Designing a minibinder against dihydrofolate reductase

The starting design is a three-helix minibinder of 76 residues, set against dihydrofolate reductase from Micrococcales. The complexes described here are computer models, and every binding outcome is predicted from them rather than measured.

Target sequence: MSDAPQLTSIAAVAENGVIGAGGDMAWNIPADFAHFKVTTMAHPMIMGRTTFATMGTLPGRRSIVVTHDPEFAPAQPARDDTSVTVVHSVDEALEQVAGQDAFVVGGAQIYAATMDHVTRLLISEIPLAPEGDAHFPTIDPAVWVETQRAPRDGFTLVMYERRTS

Starting design: MSKREKLLKRLREAFTQEVKELINLVVEDGLPISEAEKQFRLLYKDFVDTKNEIMSIEEIDEKKYRKLLYKIYMGY

The two are predicted to dock like this:
Amino acid sequence: MSDAPQLTSIAAVAENGVIGAGGDMAWNIPADFAHFKVTTMAHPMIMGRTTFATMGTLPGRRSIVVTHDPEFAPAQPARDDTSVTVVHSVDEALEQVAGQDAFVVGGAQIYAATMDHVTRLLISEIPLAPEGDAHFPTIDPAVWVETQRAPRDGFTLVMYERRTS
Amino acid sequence: MSKREKLLKRLREAFTQEVKELINLVVEDGLPISEAEKQFRLLYKDFVDTKNEIMSIEEIDEKKYRKLLYKIYMGY
Repeated sequence: MSDAPQLTSIAAVAENGVIGAGGDMAWNIPADFAHFKVTTMAHPMIMGRTTFATMGTLPGRRSIVVTHDPEFAPAQPARDDTSVTVVHSVDEALEQVAGQDAFVVGGAQIYAATMDHVTRLLISEIPLAPEGDAHFPTIDPAVWVETQRAPRDGFTLVMYERRTS
Repeated sequence: MSKREKLLKRLREAFTQEVKELINLVVEDGLPISEAEKQFRLLYKDFVDTKNEIMSIEEIDEKKYRKLLYKIYMGY
């Protein structure tokens, strides 16, 4: 049975809606980092330039960086399984991943701009409420239904799919 | 423990969590065994490459320690 390609927003979201990618002890949940790495391995990742500046390239993954800056030209990594592609709109990013399983990895503007295009949300619910300005878009229960909830070490993994009309 | 020993311990812990999550994908999400094998090979390669990098450094000062710890933990 063939599966249609999925575009998944993957995010770690605190109790107060703040999104983060770790980097200090408050976000430092090794099981969540492992989940992110394993889940995104060998798939394209759509992100904003700010997220790319923090994350950099990741082994075995293709970073698709959305930016308004026509002169942004990061160095290509030496590994042949790793790459960076720069695009200048969400529509271009979607074209780059057409027909493939792919992930949206942030930040807040990119999550929001792709929300009408993604087919799944894969949320790591983090039991913290840190200060922060960046928030994950509202998950409207009229649009999204929770389909899976699984405890992990230090977080809860939650999957949403679009409701059928 | 030395900085080197601490880094190797953290690397093994990170790899263990990655393998556990891969198993979750097979058991819970129905990931085919053939795809799990491919993903494991990539994870193992990264583990070995990082271990070799840690072992190749003659002196691990505080700056190198923090950089390698960040790489292990964040997967960069």

The binder's first helix lies along a target helix. Binder E18 forms a salt bridge with target K37, binder L22 rests on target V38, and binder E21 hydrogen-bonds to target H35 while pairing with target R152. From the second helix, L42 and L43 cover target M41, K37 and V38. At the binder's far end, Y73 and M74 meet target F33, and the terminal Y76 lies on target M55 and L58. Each variant is made from the best design so far and compared with it, and mutations always refer to the binder.

What happens with M74L+Y76R, at the end of the chain?

Result: The pair is computed to be about neutral, and the starting design stays. Binder position 74 leaves target F33 and only grazes L58 and R61, while the new arginine merely brushes target M55 and L58, where tyrosine was packed. The original packing at this end seems to contribute little.

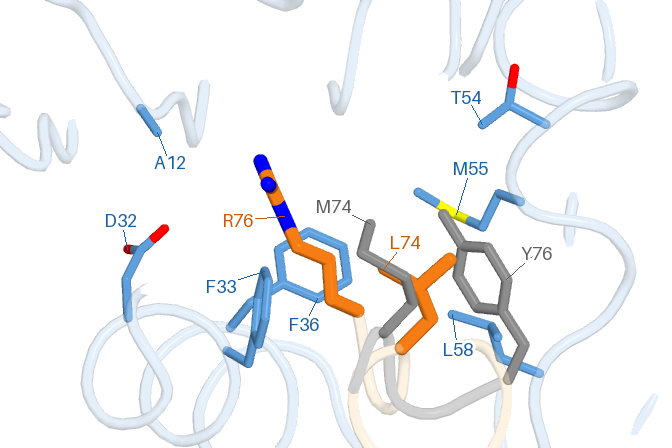
M74L+Y76R near target F33, M55 and L58, with the old binder laid onto the new pose, old side chains in gray, new ones in orange and target residues in blue. Throughout, dashed lines are the polar contacts of just the one model drawn; the text goes by what most predictions agree on, which may be fewer bonds.

What does Q17L do in the first helix?

Result: This mutation is computed to be favorable and is carried forward. Glutamine only skimmed target A31, A34 and D153, whereas leucine settles on target P30. A proline ring offers a nonpolar surface, which probably suits leucine better than an amide. Elsewhere, binder D46 gains contact with target P59, and the backbone of binder G75 hydrogen-bonds to target R61.

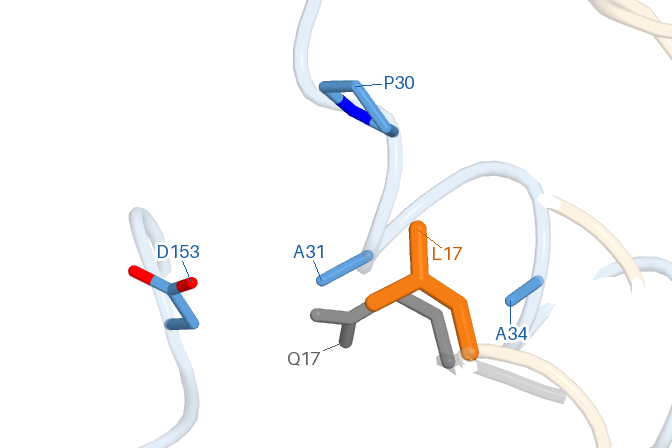
Q17L beside target P30, A31, A34 and D153.

How does the design respond to two tryptophans, N24W+L43W?

Result: The variant is computed to be strongly unfavorable and is dropped. Binder N24 had touched target R152, and binder L43 had rested on target K37 and V38. The variant has no reliable modeled position, so its contacts cannot be read. Crowding by a large ring is plausible, but neither mutation can be singled out.

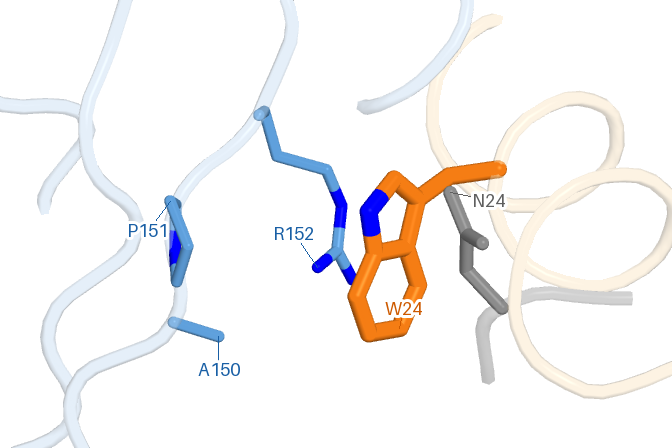
N24W near target A150, P151 and R152, with the variant laid onto the earlier design's pose.

What about L22V+Y70H, in the first and third helices?

Result: There is little computed change, so neither is kept. Valine still reaches target V38, as leucine did. Binder position 70 trades a glancing contact with target T54 for one with G23, and binder G75 loses its hydrogen bond to target R61 with no evident net cost.

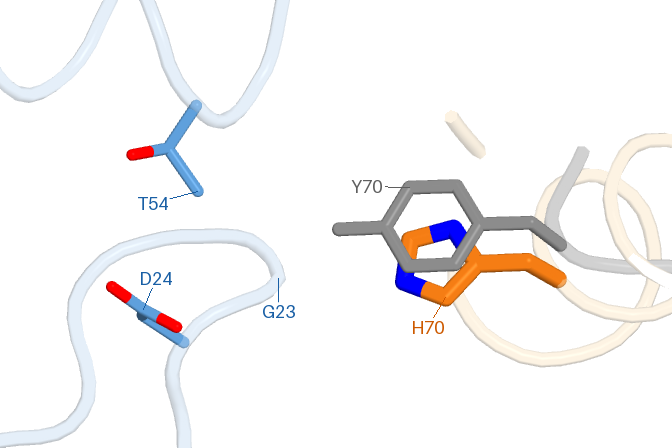
Y70H near target G23, D24 and T54.

How does Y76M fare at the terminus?

Result: It is computed to be roughly neutral, and tyrosine stays. Methionine keeps the packing against target M55 but not L58. Binder Y70 gains a hydrogen bond to the backbone of target T54, while binder G75 loses its own to target R61. An aromatic ring appears to be optional here.

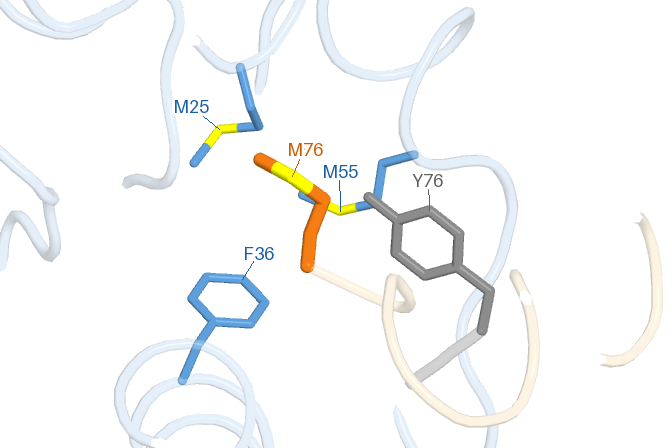
Y76M near target M25, F36 and M55, with the old binder laid onto the new pose.

What follows from E21Q, which removes a charge from the first helix?

Result: The change is computed to be unfavorable, so glutamate is retained. Glutamine still lies against target H35 and V38, but lacks the hydrogen bond to H35 and the salt bridge with target R152. Binder N24 and Q39 also lose their packing on target R152 and M41, respectively. Since glutamine and glutamate are nearly the same size, the lost polar interactions are the likely cause.

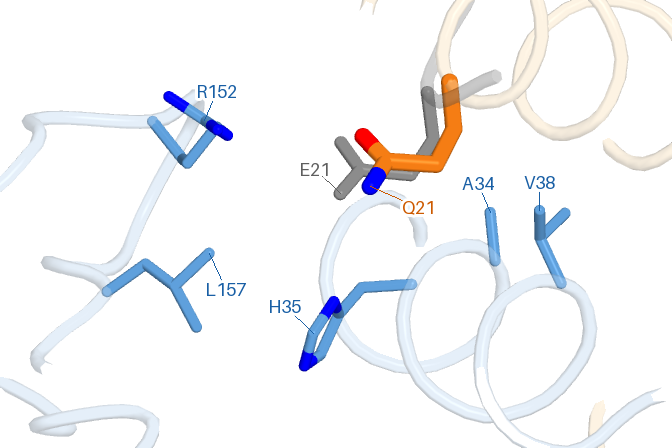
E21Q among target H35, V38 and R152.

What is the effect of A14Q+Y70R?

Result: Together they are computed to be strongly favorable, and both join the best design so far. Alanine had no lasting contact, but the longer glutamine hydrogen-bonds to the backbone of target P30. Arginine replaces a faint touch on target T54 with a salt bridge to target D24. Binder G75 loses its bond to target R61. Either new polar contact could explain the gain, and this variant does not separate them.

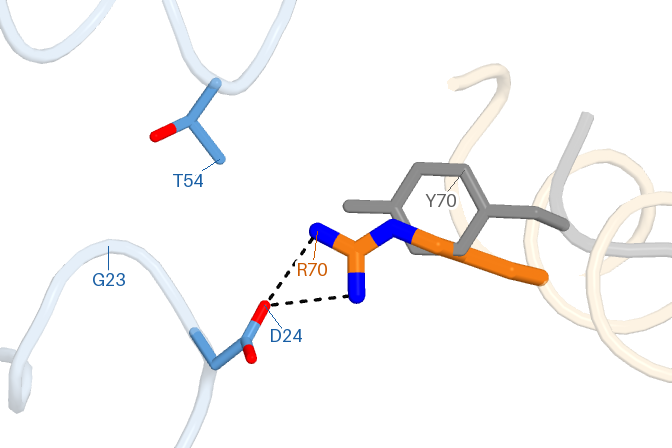
Y70R beside target G23, D24 and T54.

What does a larger ring, Y73W, do in the third helix?

Result: The computed effect is about neutral, and tyrosine remains. Tyrosine lay on target P30 and F33, while tryptophan lies on target N28 and F33. Both offer the phenylalanine an aromatic partner, which may be why they perform alike.

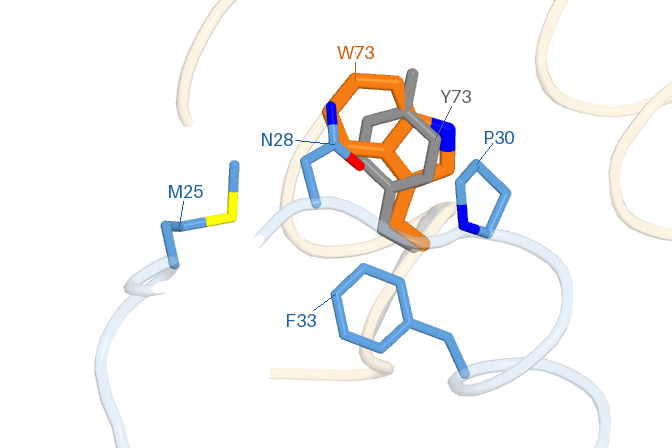
Y73W among target M25, N28, P30 and F33.

How does E21T+L42K compare?

Result: This pair is computed to be highly unfavorable and is set aside. Threonine retains only target V38, giving up glutamate's bonds to target H35 and R152. Lysine keeps leucine's contacts with target M41 and A42 and forms a salt bridge with target D81. The E21Q result suggests that position 21 accounts for some of the loss, though a charge beside nonpolar residues may also be costly. A new salt bridge does not guarantee a better design.

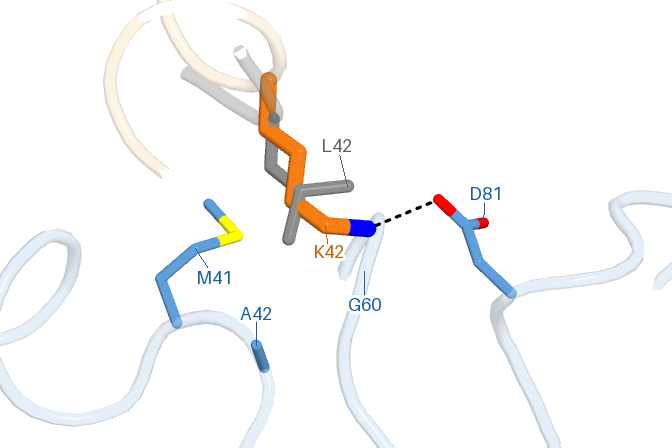
L42K near target M41, A42, G60 and D81.

What comes of E18K+R70Y, a charge reversal with a return to tyrosine?

Result: The outcome is computed to be very unfavorable, and neither mutation is kept. Binder E18 had paired with target K37 while lying on A34 and V38, and binder R70 had paired with target D24. The variant cannot be placed on the target with confidence. A lysine facing target K37 would probably be repelled, but the loss of arginine may contribute too.

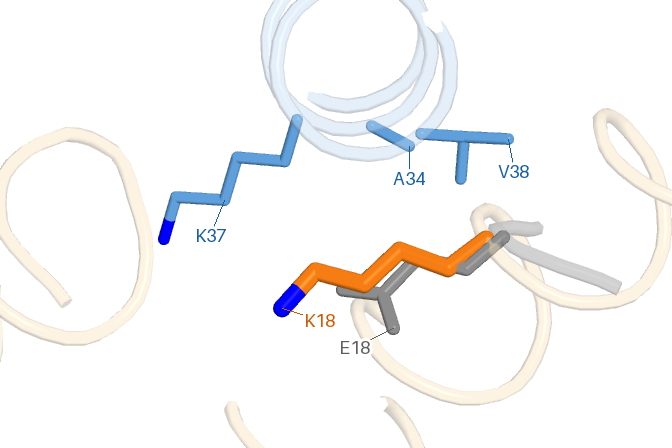
E18K with target A34, K37 and V38.

What happens with N24R+Q39I, in the first and second helices?

Result: The combination is computed to be favorable and becomes the best design so far. Isoleucine sits against target M41, which glutamine only brushed, and binder K38 and K45 gain contact with target A42 and R79, respectively. Binder R24 lies against target R152 despite their like charges. Meanwhile, binder E21 loses its hydrogen bond to target H35, and binder E28 and R70 lose their salt bridges to target R152 and D24. Added packing may outweigh these losses, though neither mutation can take the credit alone.

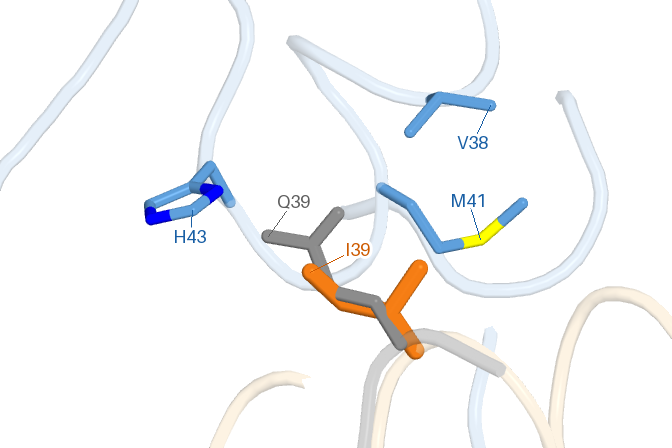
Q39I beside target V38, M41 and H43.

What about swapping basic residues with K6R+R70K?

Result: The swaps are computed to be about neutral and are not adopted. Binder position 6 has no stable contact with either side chain. Lysine at 70 rests on target M25, whereas arginine only skimmed target G23, D24 and T54, but this brings no clear benefit.

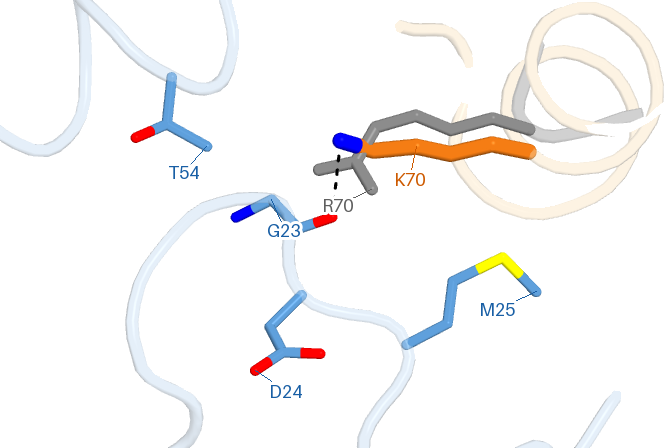
R70K near target G23, D24, M25 and T54.

How does L43Y+Y73I fare, adding one ring and removing another?

Result: It is computed to be strongly unfavorable and is discarded. Tyrosine at 43 keeps leucine's contacts with target K37, V38 and M41 and adds hydrogen bonds to the backbone of K37 and V38. Isoleucine at 73 holds target P30 but loses N28 and F33. Binder E21 regains its bond to target H35, and binder K38 leaves target A42. Lost aromatic packing on F33 could be responsible, as could extra bulk at binder position 43.

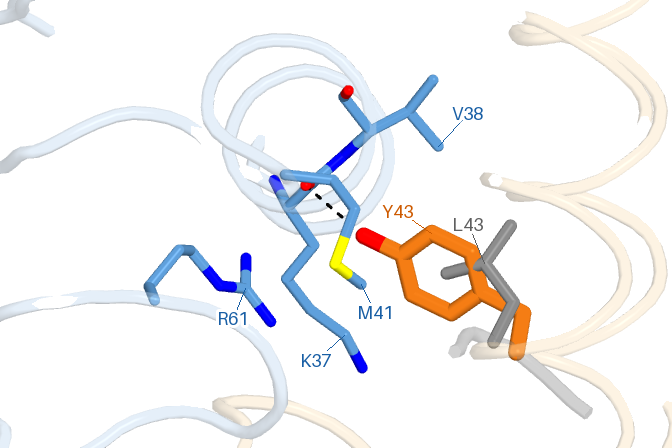
L43Y among target K37, V38, M41 and R61.

What does I39T, a smaller and more polar side chain, do?

Result: The computed outcome is essentially unchanged, so isoleucine stays. Threonine also rests on target M41, and binder R70 recovers its salt bridge with target D24. Threonine is branched like isoleucine, and its methyl group may be enough for this contact.

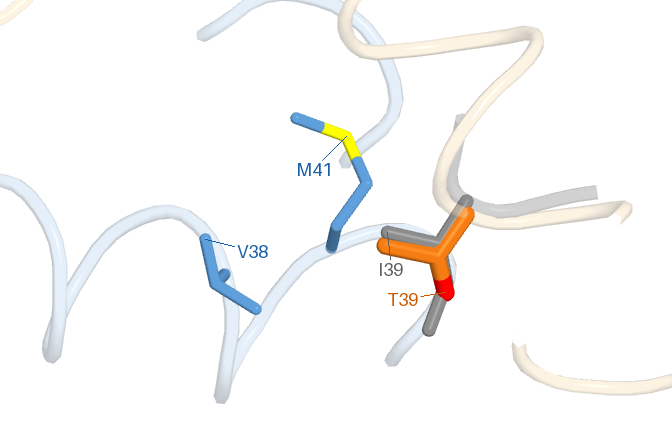
I39T beside target V38 and M41.

What follows from the nonpolar pair E21V+Y76F?

Result: This variant is computed to be about neutral and is not carried forward. Valine keeps contact with target H35 and V38 and adds A34, while phenylalanine covers target T54, M55 and L58 just as tyrosine did. In the best design so far, binder E21 already lacks its bonds to target H35 and R152. That may explain why replacing it is tolerated here, unlike in the earlier variants.

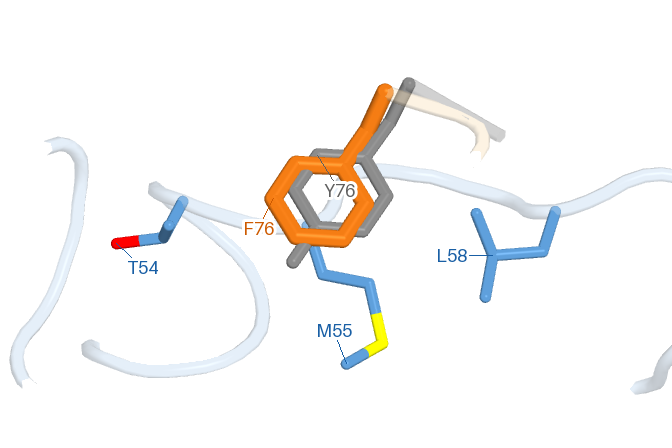
Y76F against target T54, M55 and L58.

How does the design respond to I39W+Y73R?

Result: These mutations are computed to be unfavorable, and both are dropped. Tryptophan keeps target M41 and also reaches H43, while arginine keeps target N28 and F33 but loses P30. Binder K38 and L42 both lose target A42, although binder R70 pairs again with target D24. The bulky ring may shift the second helix, or a charged side chain may suit the patch around target F33 poorly.

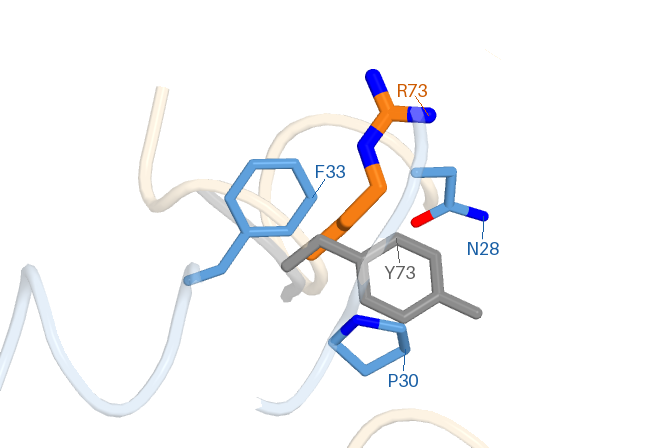
Y73R near target N28, P30 and F33.

What is the effect of E37R+Y76Q?

Result: No clear change is computed, and the best design so far stands. Binder position 37 makes no lasting contact with either charge. Glutamine at 76 keeps target M55, loses L58, and trades packing on target T54 for a hydrogen bond to its backbone. The terminus again seems permissive.

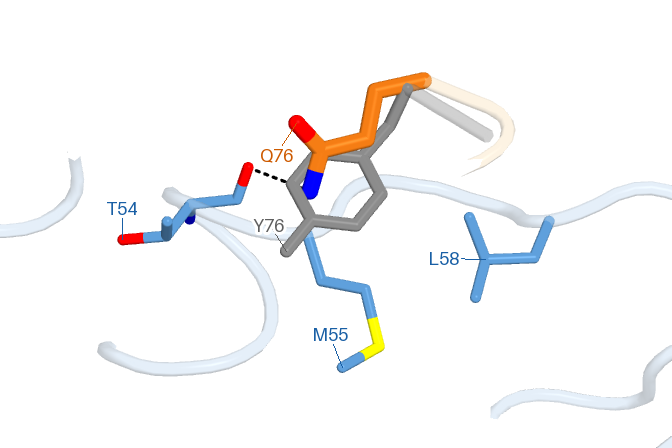
Y76Q beside target T54, M55 and L58.

What happens when R70E reverses a charge in the third helix?

Result: The reversal is computed to be about neutral, and arginine is retained. Arginine only grazed target G23, D24 and T54, and glutamate finds no steady partner, while binder R10 gains contact with target P30. A positive charge at binder position 70 thus appears dispensable in this design, whatever it contributed earlier.

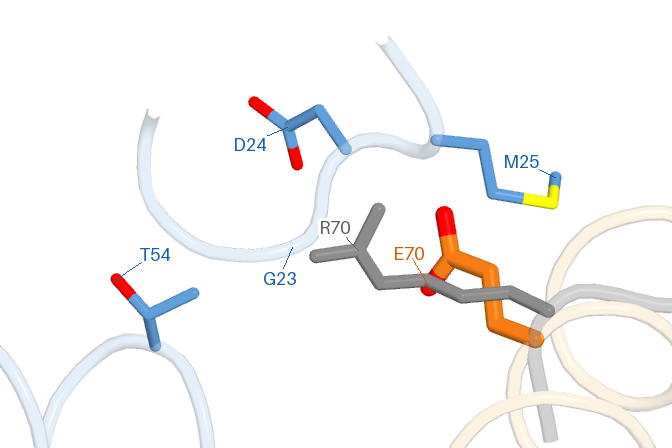
R70E near target G23, D24, M25 and T54.

The best design overall carries A14Q+Q17L+N24R+Q39I+Y70R. Relative to the start, this set is computed to be strongly favorable, and the interface is predicted with confidence.

Final design: MSKREKLLKRLREQFTLEVKELIRLVVEDGLPISEAEKIFRLLYKDFVDTKNEIMSIEEIDEKKYRKLLRKIYMGY

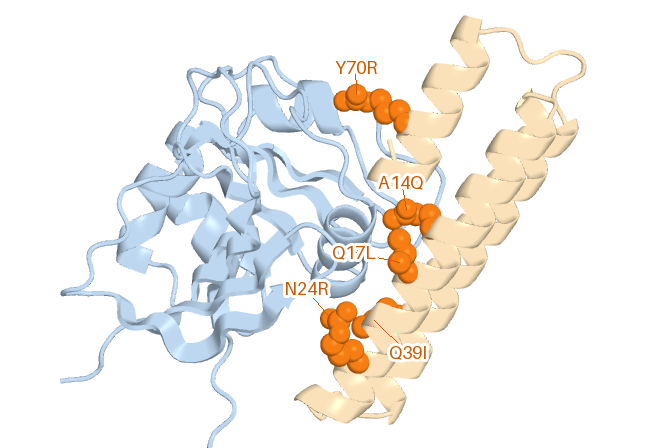
The whole final complex, with the target in pale blue, the binder in pale orange and the side chains that differ from the start as orange spheres.

For this target, the predictions favor nonpolar cover along the stretch from P30 to M41, supported by well-placed polar groups. The clearest single gain is leucine at binder position 17, on target P30. Binder Q14 reaches that proline's backbone, though its benefit is seen only together with R70. The favored designs keep acidic E18 opposite target K37, leucines at binder positions 22, 42 and 43 over target V38 and M41, and an aromatic ring at binder position 73 against target F33. A compact branched residue at binder position 39, isoleucine or threonine, suits target M41 in designs that also carry R24.

Glutamate at binder position 21 is favored where it bonds to target H35 and R152, and looks replaceable once those bonds are gone. Binder position 76 accepts varied side chains, as does 70 in the best design. The predictions argue for avoiding lysine at binder positions 18 and 42, large rings at 24, 39 and 43, and loss of the ring at 73, although each of these warnings comes from paired mutations.